# Substitutions in an antibody Fv against NinB

The target is the NinB protein from Gammaproteobacteria.

Target sequence: MTSQTFILPPEVADRDRIADNLRAFVMAALPGKRLKVVVQEAKKRRSDEQNRYLWGVVYPTILHSGQLDGWTAEDLHEYFLGEVFGWETVSGFGRKRMRPIRRSSGLSTTDFADYIARIQQRMAELGVYVPDPNE

Starting Fv, numbered sequentially along each chain: VH: EVQLVQSGAEVKKPGSSVKVSCKASGYTFTFYGINWVRQAPGQGLEWMGEIPLFPDKTFYAQKFQGRVTITADKSTSTAYMELSSLRSEDTAVYYCARAGPPARGSILMVYWGQGTTVTVSS VL: DIQMTQSPSSLSASVGDRVTITCRISENIDKKLAWYQQKPGKAPKLLIYAADKLQDGVPSRFSGSGSGTDFTLTISSLQPEDFATYYCQHYDYRPATFGQGTKLEIK

Predicted starting complex, target first:
């Protein structure tokens, strides 16, 4: 048996409406069985927060510094993923392409912290301040 | 502004080696790769190889594999190309060229050095 | 091995003419094609990248088009300073390859 999750927002009217749905669900679920209900803080998805910070703060800060004329946010993303997590060579039939090992997926909490620290260190060497998350 | 300044012309005997330098300025050296291209008199352009600089890995055209060595000194912002076992067919102008940003590919050649003439004669 | 063929190999034209140079490639390289201009005794200069994107500082009379295997460089109104040799180059993978060149002479 899988669990069912309800997200109750902080706004009273929305919370009331969803709580009514929750109550109806709980009262009808698994008749004759004991139920366990868990209430905890709902957190935003990690990858959404990472993307908002990287693409909304980190890369624009670097681009507006004037240190890398003609770069795009996509150029920065590829460069730093490769610099921090490594590059791979993809070979076939005498053709060779180079790309970052890590590409379009969200980063674990540990990998994200390392990624940001490495970007901050590298950009500090050029006199560019990259803010911490939530700063 | 971006500048790539190459070492001066060289006259070499067959069987010897030449090492051409390419001093970069006006940009952060380690953010861009360096390509080497040569041009024999009256001929077209021929890619020799690349050092991307943001991995420390080189790529060579098969024709030059075993005779060419491309290196860089990050502390002086200088790339080097050494060609060994020179033959008269190696008489050419040798260019260094800075790549574009990584997403555009490291073998797009955006800015070029002035060229270094290497003459191989007995 | 990838084959890159420019047409024509040489071309004479007058100031003000519209000039078209083509590059045909034996493999699909999407839009990963560049055009370079080289004047006698000078290093090549990048004109066009990504098949159709104008490099900063290049006059707007230069344009590029194409995708896959067939690409075109166009000079909309030829100027005296456009006398040069033009090269296409793919940058989809290593090794990089150049076309044989097109020599443009001004009448």
């Amino acid at each position: 048996m899988t669990s069912q999750t309800f997200i109750l927002p902080p706004e009273v009217a929305d919370r009331d409406r969803i709580a009514d749905n929750l109550r109806a669900f709980v009262m009808a679920a698994l008749p004759g069985k004991r139920l366990k209900v868990v209430v905890q803080e709902a957190k935003k998805r990690r990858s959404d927060e990472q993307n908002r910070y990287l693409w909304g703060v980190v890369y624009p800060t670097i681009l507006h510094s004037g240190q890398l004329d003609g770069w795009t946010a996509e150029d920065l993303h590829e460069y730093f993923l490769g610099e921090v997590f490594g590059w791979e060579t993809v070979s076939g039939f005498g053709r060779k392409r180079m790309r970052p090992i890590r590409r379009s997926s969200g980063l674990s909490t540990t990998d994200f912290a390392d990624y940001i620290a490495r970007i901050q260190q590298r950009m500090a060497e050029l006199g560019v301040y990259v803010p911490d998350p939530n700063e | 502004e971006v500048q790539l300044v190459q070492s001066g012309a060289e006259v070499k005997k067959p069987g010897s080696s030449v090492k051409v330098s390419c001093k970069a300025s006006g940009y952060t050296f380690t953010f861009y790769g360096i390509n080497w291209v040569r041009q024999a008199p009256g001929q077209g352009l021929e890619w020799m190889g690349e050092i991307p600089l943001f991995p420390d890995k080189t790529f060579y055209a098969q024709k030059f594999q075993g005779r060419v060595t491309i290196t860089a000194d990050k502390s002086t912002s200088t790339a080097y190309m050494e060609l060994s076992s020179l033959r008269s067919e190696d008489t050419a102008v040798y260019y260094c060229a800075r790549a574009g940003p990584p997403a555009r590919g490291s073998i797009l050649m955006v800015y070029w050095g002035q060229g270094t003439t290497v003459t191989v004669s007995s | 091995d990838i084959q890159m063929t420019q047409s024509p190999s040489s071309l004479s034209a007058s100031v003000g003419d519209r000039v078209t140079i083509t590059c045909r490639i034996s493999e699909n390289i999407d839009k990963k094609l560049a055009w370079y201009q080289q004047k006698p005794g000078k290093a090549p200069k990048l004109l066009i990248y990504a098949a159709d994107k104008l490099q900063d500082g290049v006059p707007s009379r230069f344009s590029g088009s194409g995708s896959g295997t067939d690409f075109t460089l166009t000079i909309s109104s030829l100027q005296p300073e456009d006398f040069a040799t033009y090269y296409c180059q793919h940058y989809d993978y290593r090794p990089a390859t150049f076309g044989q060149g097109t020599k443009l002479e001004i009448k």

All structures and effects on binding described here are computed, and none has been tested by experiment.

## Trial 1: H:phenylalanine 54 to alanine

H:Phe54, in CDR-H2, lies against the target's Tyr79 and Trp87, and its backbone hydrogen-bonds to Trp87 (H: and L: mark the heavy and light chains, and target residues have no prefix). When alanine is introduced into the starting design, predicted binding improves, and the substitution is kept.

The alanine still touches Tyr79 but trades Trp87 for Glu83. A small side chain probably lets the loop settle more comfortably against the target helix.

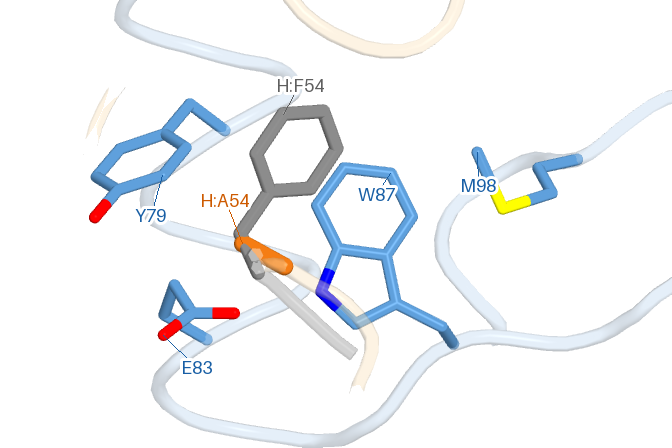
H:phenylalanine 54 to alanine, with the old side chain gray, the new one orange, and target residues Tyr79, Glu83, Trp87 and Met98 blue. Throughout, dashed lines are the polar contacts of just the one model drawn; the description keeps to bonds found in a majority of the models.

## Trial 2: H:phenylalanine 59 to leucine

H:Phe59, also in CDR-H2, covers Lys96 and Met98 on a target strand. With leucine here, modelled binding is far worse than for the best design so far.

Leucine reaches only Met98, and H:Ala54 loses Tyr79. The broad ring seems to span both strand residues and help position the loop, so it stays.

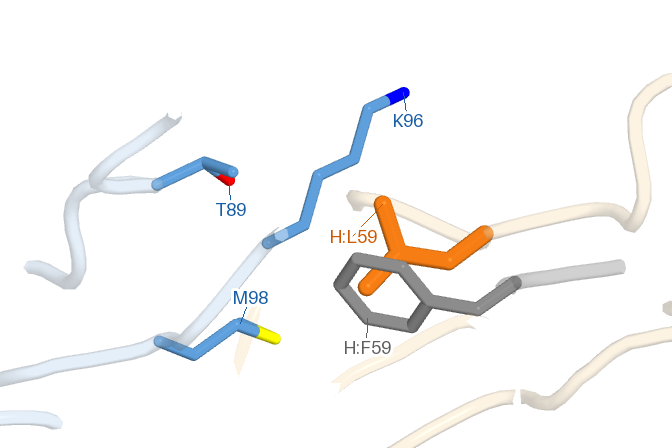
H:phenylalanine 59 to leucine, beside Thr89, Lys96 and Met98.

## Trial 3: H:arginine 98 to asparagine

In the best design so far, H:Arg98 at the base of CDR-H3 forms a salt bridge with Asp69. The prediction is that asparagine makes the antibody bind worse.

Asparagine finds no lasting contact with the target, presumably because it has neither the reach nor the charge to engage Asp69. Arginine is retained.

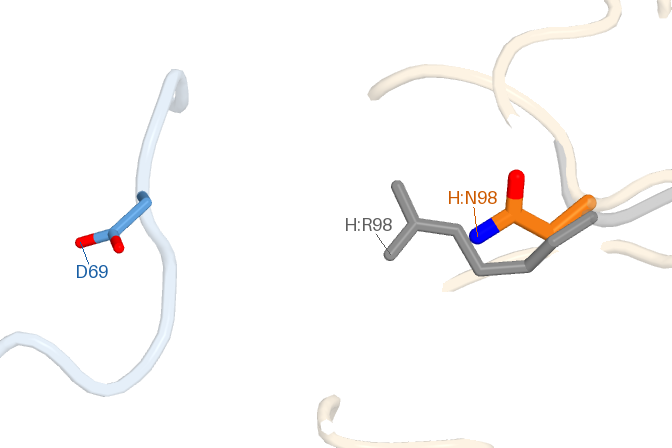
H:arginine 98 to asparagine, shown with Asp69.

## Trial 4: H:alanine 103 to proline

H:Ala103, in CDR-H3, only grazes Glu78, Trp87 and Met98. In the proline variant, interaction with the target is expected to be favoured, and the substitution is carried forward.

Proline rests against all three residues. H:Pro101 also gains Gly70, although H:Pro52 loses Met98. The ring probably fills space that alanine leaves open and may stiffen the loop.

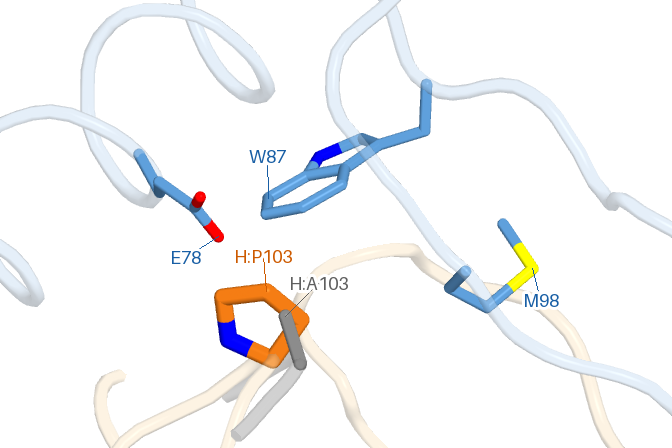
H:alanine 103 to proline, beside Glu78, Trp87 and Met98.

## Trial 5: H:arginine 104 to leucine and L:glutamate 27 to isoleucine

H:Arg104, in CDR-H3, pairs with Asp75 and hydrogen-bonds to the Gly70 backbone, while L:Glu27, in CDR-L1, pairs with Arg95. When both substitutions enter the best design so far, predicted binding holds steady, and neither is kept.

Leucine makes no persistent contact, isoleucine leans on Arg95, and H:Ala54 loses Glu83. The salt bridges may contribute little, or the isoleucine may offset their loss.

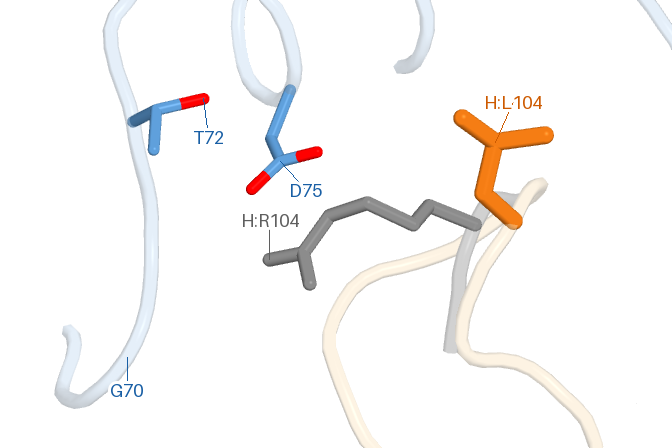
H:arginine 104 to leucine, shown with Gly70, Thr72 and Asp75.

## Trial 6: H:proline 101 to lysine and L:arginine 94 to alanine

H:Pro101, in CDR-H3, nestles against Gly70, Trp71 and Asp75. L:Arg94, in CDR-L3, lies along Lys96, their backbones hydrogen-bonded. Under these substitutions, computed binding is worse, and both are dropped.

Lysine bonds to the Gly70 backbone and forms a salt bridge with Asp75, while alanine retains only the backbone bond to Lys96. H:Thr28 and H:Phe31 gain contacts, but H:Tyr32 loses the Asp69 backbone, H:Lys57 loses Thr89 and H:Phe59 loses Met98. The losses apparently outweigh the gains, though neither substitution can be singled out.

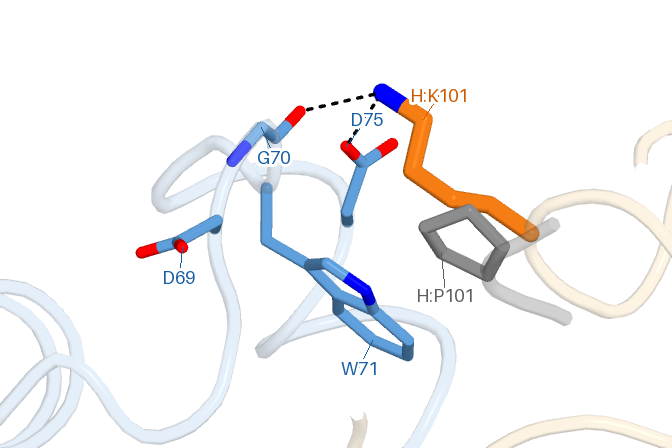
H:proline 101 to lysine, beside Asp69, Gly70, Trp71 and Asp75.

## Trial 7: H:proline 101 to tyrosine

The same proline, against Gly70, Trp71 and Asp75, now changes alone. Tyrosine is predicted to make the antibody bind far worse, so proline stays.

Tyrosine finds no stable partner. H:Tyr32 and H:Arg98 both lose Asp69, and H:Pro102 shifts from Tyr79 to Asp75. CDR-H2 picks up some contacts, but the pattern suggests that the compact proline holds CDR-H3 in a shape that fits this target loop.

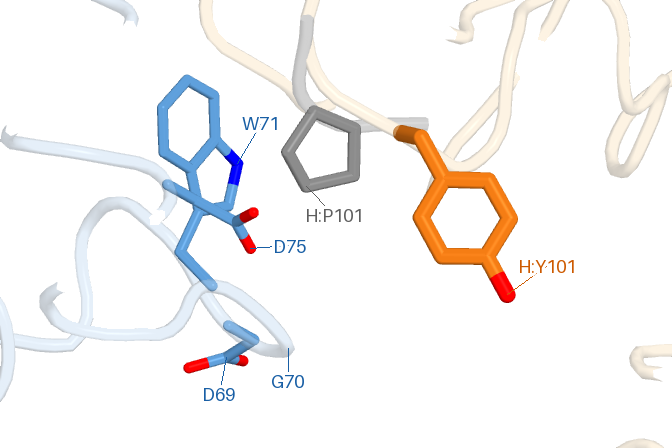
H:proline 101 to tyrosine, shown with Asp69, Gly70, Trp71 and Asp75.

## Trial 8: L:tyrosine 93 to glutamine

L:Tyr93, in CDR-L3, lies against Arg95 and Arg97. In the glutamine variant, the modelled interaction is disfavoured, and tyrosine remains.

Glutamine touches Arg95 and Lys96 but leaves Arg97, which now has the like charge of L:Lys32 nearby. H:Phe59 and L:Arg94 lose their packing with Lys96, and H:Lys57 loses Thr89. An aromatic face probably suits these arginines better than a flexible amide does.

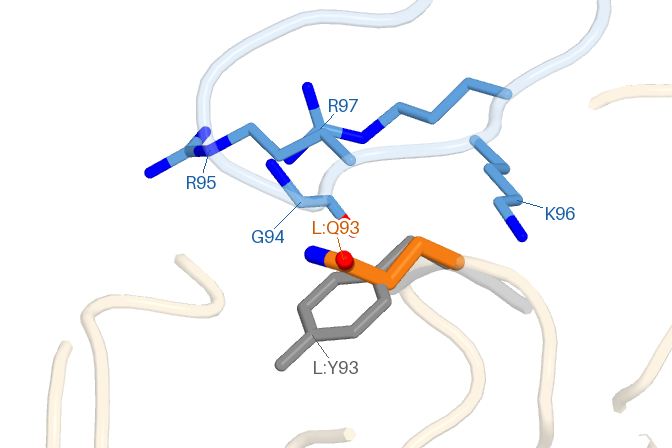
L:tyrosine 93 to glutamine, beside Gly94, Arg95, Lys96 and Arg97.

## Trial 9: H:lysine 57 to serine

H:Lys57, in CDR-H2, hydrogen-bonds to Thr89. When serine is introduced into the best design so far, predicted binding holds steady, and the substitution is not adopted.

Serine has no regular target contact. The Thr89 bond therefore looks dispensable, and its loss is unlikely to explain the declines in trials 6 and 8.

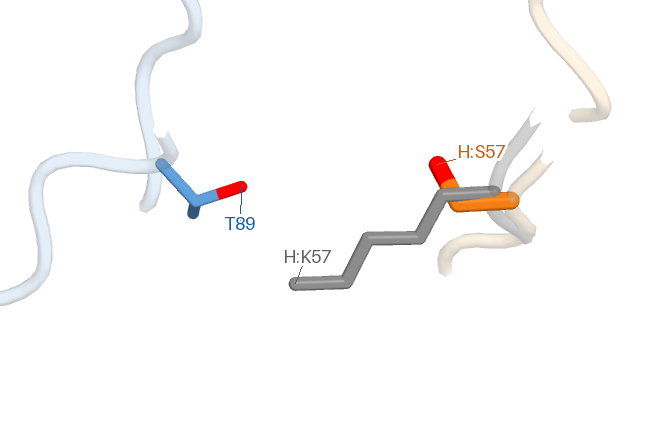
H:lysine 57 to serine, shown with Thr89.

## Trial 10: H:tyrosine 111 to asparagine and L:tyrosine 93 to glutamine

H:Tyr111, at the end of CDR-H3, just brushes Asp69, and L:Tyr93 contacts Arg95 and Arg97. Under this pair of substitutions, computed binding is worse, and both are discarded.

Asparagine does not engage the target, and glutamine holds only Arg95. H:Pro101 loses Gly70 and H:Lys57 loses Thr89. Since glutamine alone is already unfavourable in the models, it may account for the decline, leaving the effect of asparagine unresolved.

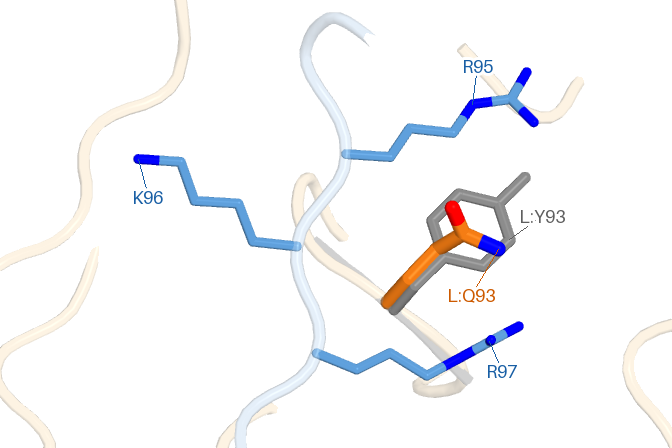
L:tyrosine 93 to glutamine, shown with Arg95, Lys96 and Arg97.

## Trial 11: L:tyrosine 93 to tryptophan

The tyrosine against Arg95 and Arg97 now gives way to a larger ring system. The prediction is that the antibody binds about as well as before, and tyrosine stays.

Tryptophan preserves both arginine contacts, although H:Ala54 loses Glu83. Taken with glutamine, this suggests that the aromatic surface matters, perhaps through cation–π interactions, while extra bulk adds little.

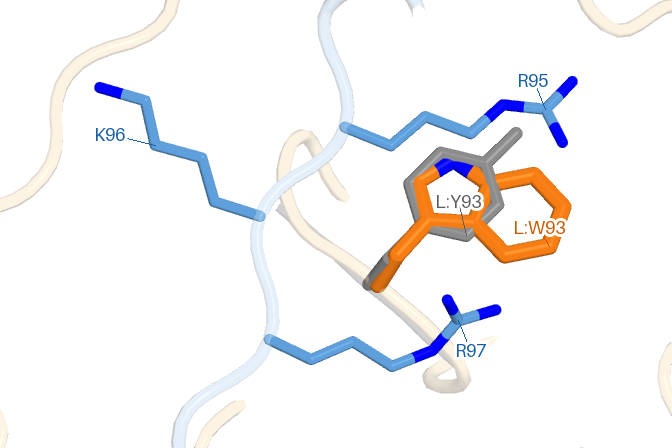
L:tyrosine 93 to tryptophan, beside Arg95, Lys96 and Arg97.

## Trial 12: H:arginine 98 to tyrosine

This trial again replaces the salt-bridge partner of Asp69. In the tyrosine variant, interaction is expected to be strongly disfavoured, so arginine is retained.

Tyrosine makes no lasting contact. H:Tyr32 loses the Asp69 backbone, H:Pro101 loses Gly70 and H:Lys57 loses Thr89, while L:Arg94 gains a bond to the Lys96 backbone. Both neutral replacements lose Asp69, which points to a need for a long, positive side chain.

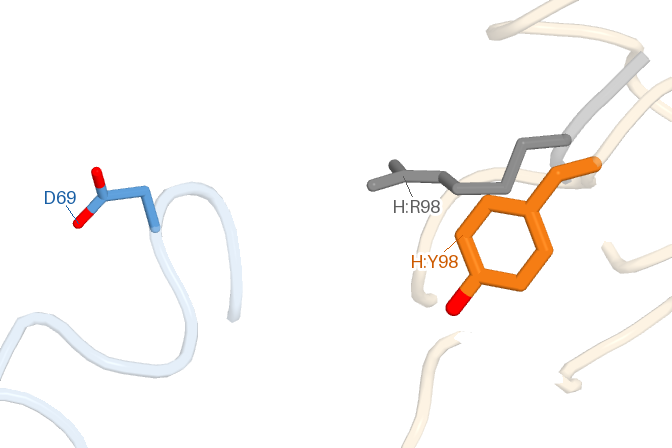
H:arginine 98 to tyrosine, shown with Asp69.

## Trial 13: H:proline 102 to tyrosine

H:Pro102, in CDR-H3, sits on Trp71 and Tyr79. With tyrosine here, modelled binding is essentially unaffected, and the substitution is not kept.

Tyrosine keeps Tyr79 and exchanges Trp71 for Trp87 and Met98. H:Thr30, H:Phe31 and L:Arg94 add contacts, while H:Ala54 loses Glu83. The contacts do not explain why these additions bring no net benefit.

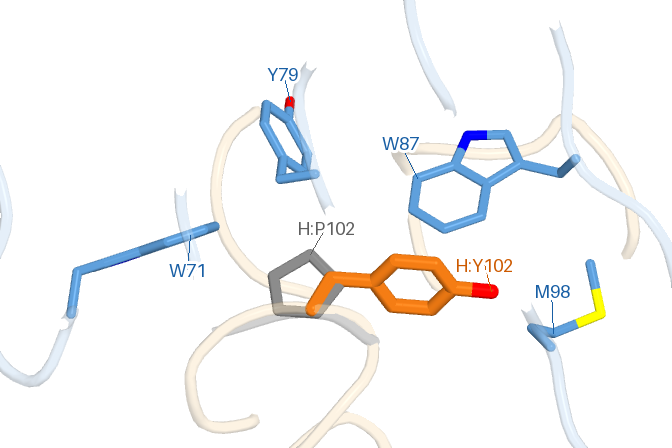
H:proline 102 to tyrosine, beside Trp71, Tyr79, Trp87 and Met98.

## Trial 14: H:threonine 28 to proline and L:arginine 94 to tyrosine

H:Thr28, in CDR-H1, touches Leu126, and L:Arg94 holds Lys96 through packing and a backbone hydrogen bond. When both substitutions enter the best design so far, predicted binding improves, and they are carried forward.

Both new residues keep the old contacts. H:Phe31 gains Met123 and H:Pro52 regains Met98, while H:Lys57 loses Thr89 and sits near the like-charged Lys96. Proline may steady CDR-H1, and tyrosine may ease repulsion with the basic target strand, but their contributions cannot be separated.

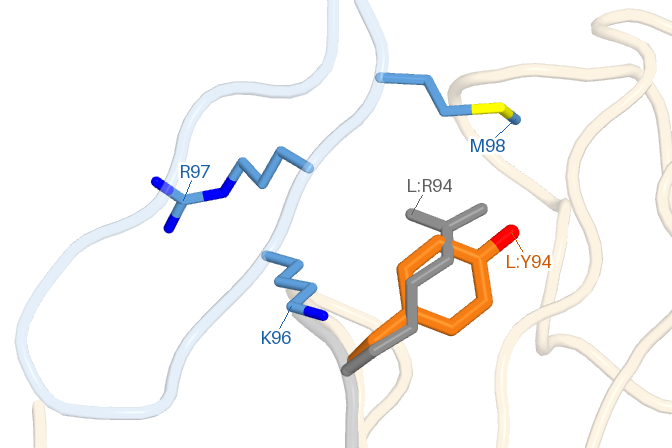
L:arginine 94 to tyrosine, beside Lys96, Arg97 and Met98.

## Trial 15: H:proline 102 to alanine

In the updated design, H:Pro102 still rests on Trp71 and Tyr79. Alanine is predicted to make little difference to binding, and proline stays.

Alanine only skims Trp71, Asp75 and Tyr79. Meanwhile H:Phe31 gains Phe80, H:Tyr32 gains a hydrogen bond to Asp69 and H:Ala54 reaches Trp87, so neighbouring loops may compensate.

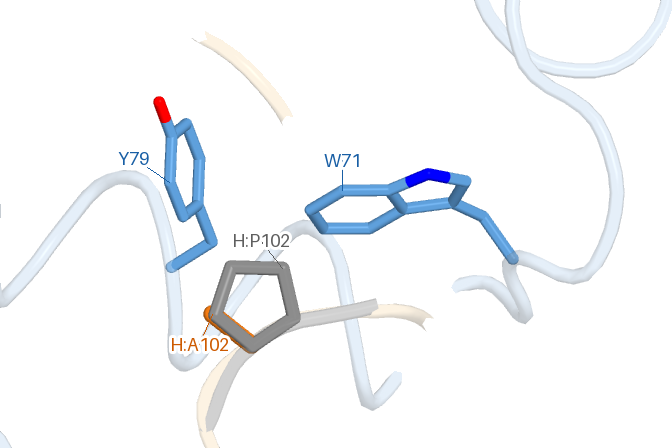
H:proline 102 to alanine, shown with Trp71 and Tyr79.

## The resulting design

The best design overall combines H:phenylalanine 54 to alanine, H:alanine 103 to proline, H:threonine 28 to proline and L:arginine 94 to tyrosine. It is predicted to bind far better than the start, and its interface is modelled with confidence.

Final Fv: VH: EVQLVQSGAEVKKPGSSVKVSCKASGYPFTFYGINWVRQAPGQGLEWMGEIPLAPDKTFYAQKFQGRVTITADKSTSTAYMELSSLRSEDTAVYYCARAGPPPRGSILMVYWGQGTTVTVSS VL: DIQMTQSPSSLSASVGDRVTITCRISENIDKKLAWYQQKPGKAPKLLIYAADKLQDGVPSRFSGSGSGTDFTLTISSLQPEDFATYYCQHYDYYPATFGQGTKLEIK

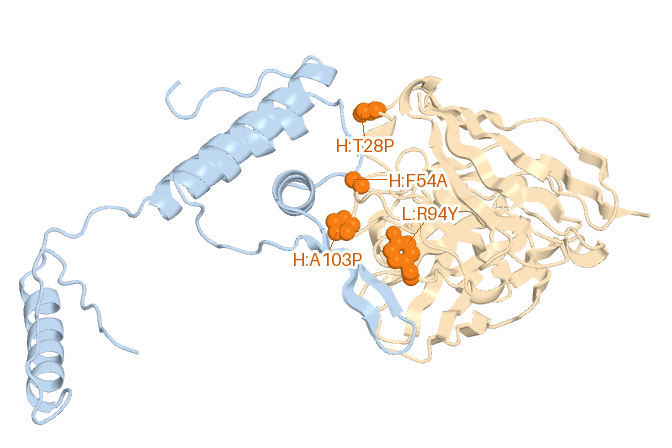
The final complex, with NinB pale blue, the Fv pale orange, and side chains that differ from the start as orange spheres.

## What NinB wants from a binder

Around Asp69 to Asp75, the predictions favour arginine at H:98 for the salt bridge and a compact proline at H:101. Nearby, H:Phe31 and H:Tyr32 meet Trp71, and H:Phe31 extends to Tyr79, Met123 and Leu126, although neither aromatic residue is varied here.

Beside Tyr79, Trp87 and Met98, the models prefer a small alanine to phenylalanine at H:54, and a space-filling proline to alanine at H:103. Along the basic strand from Arg95 to Met98, they favour aromatic faces: phenylalanine at H:59 and tyrosine or tryptophan at L:93. Tyrosine at L:94 and proline at H:28 are supported only as a pair.

H:57 tolerates serine, and H:102 accepts either tyrosine or alanine. The predictions argue against neutralising H:98, putting a bulky side chain at H:101, or removing the ring at H:59 or L:93.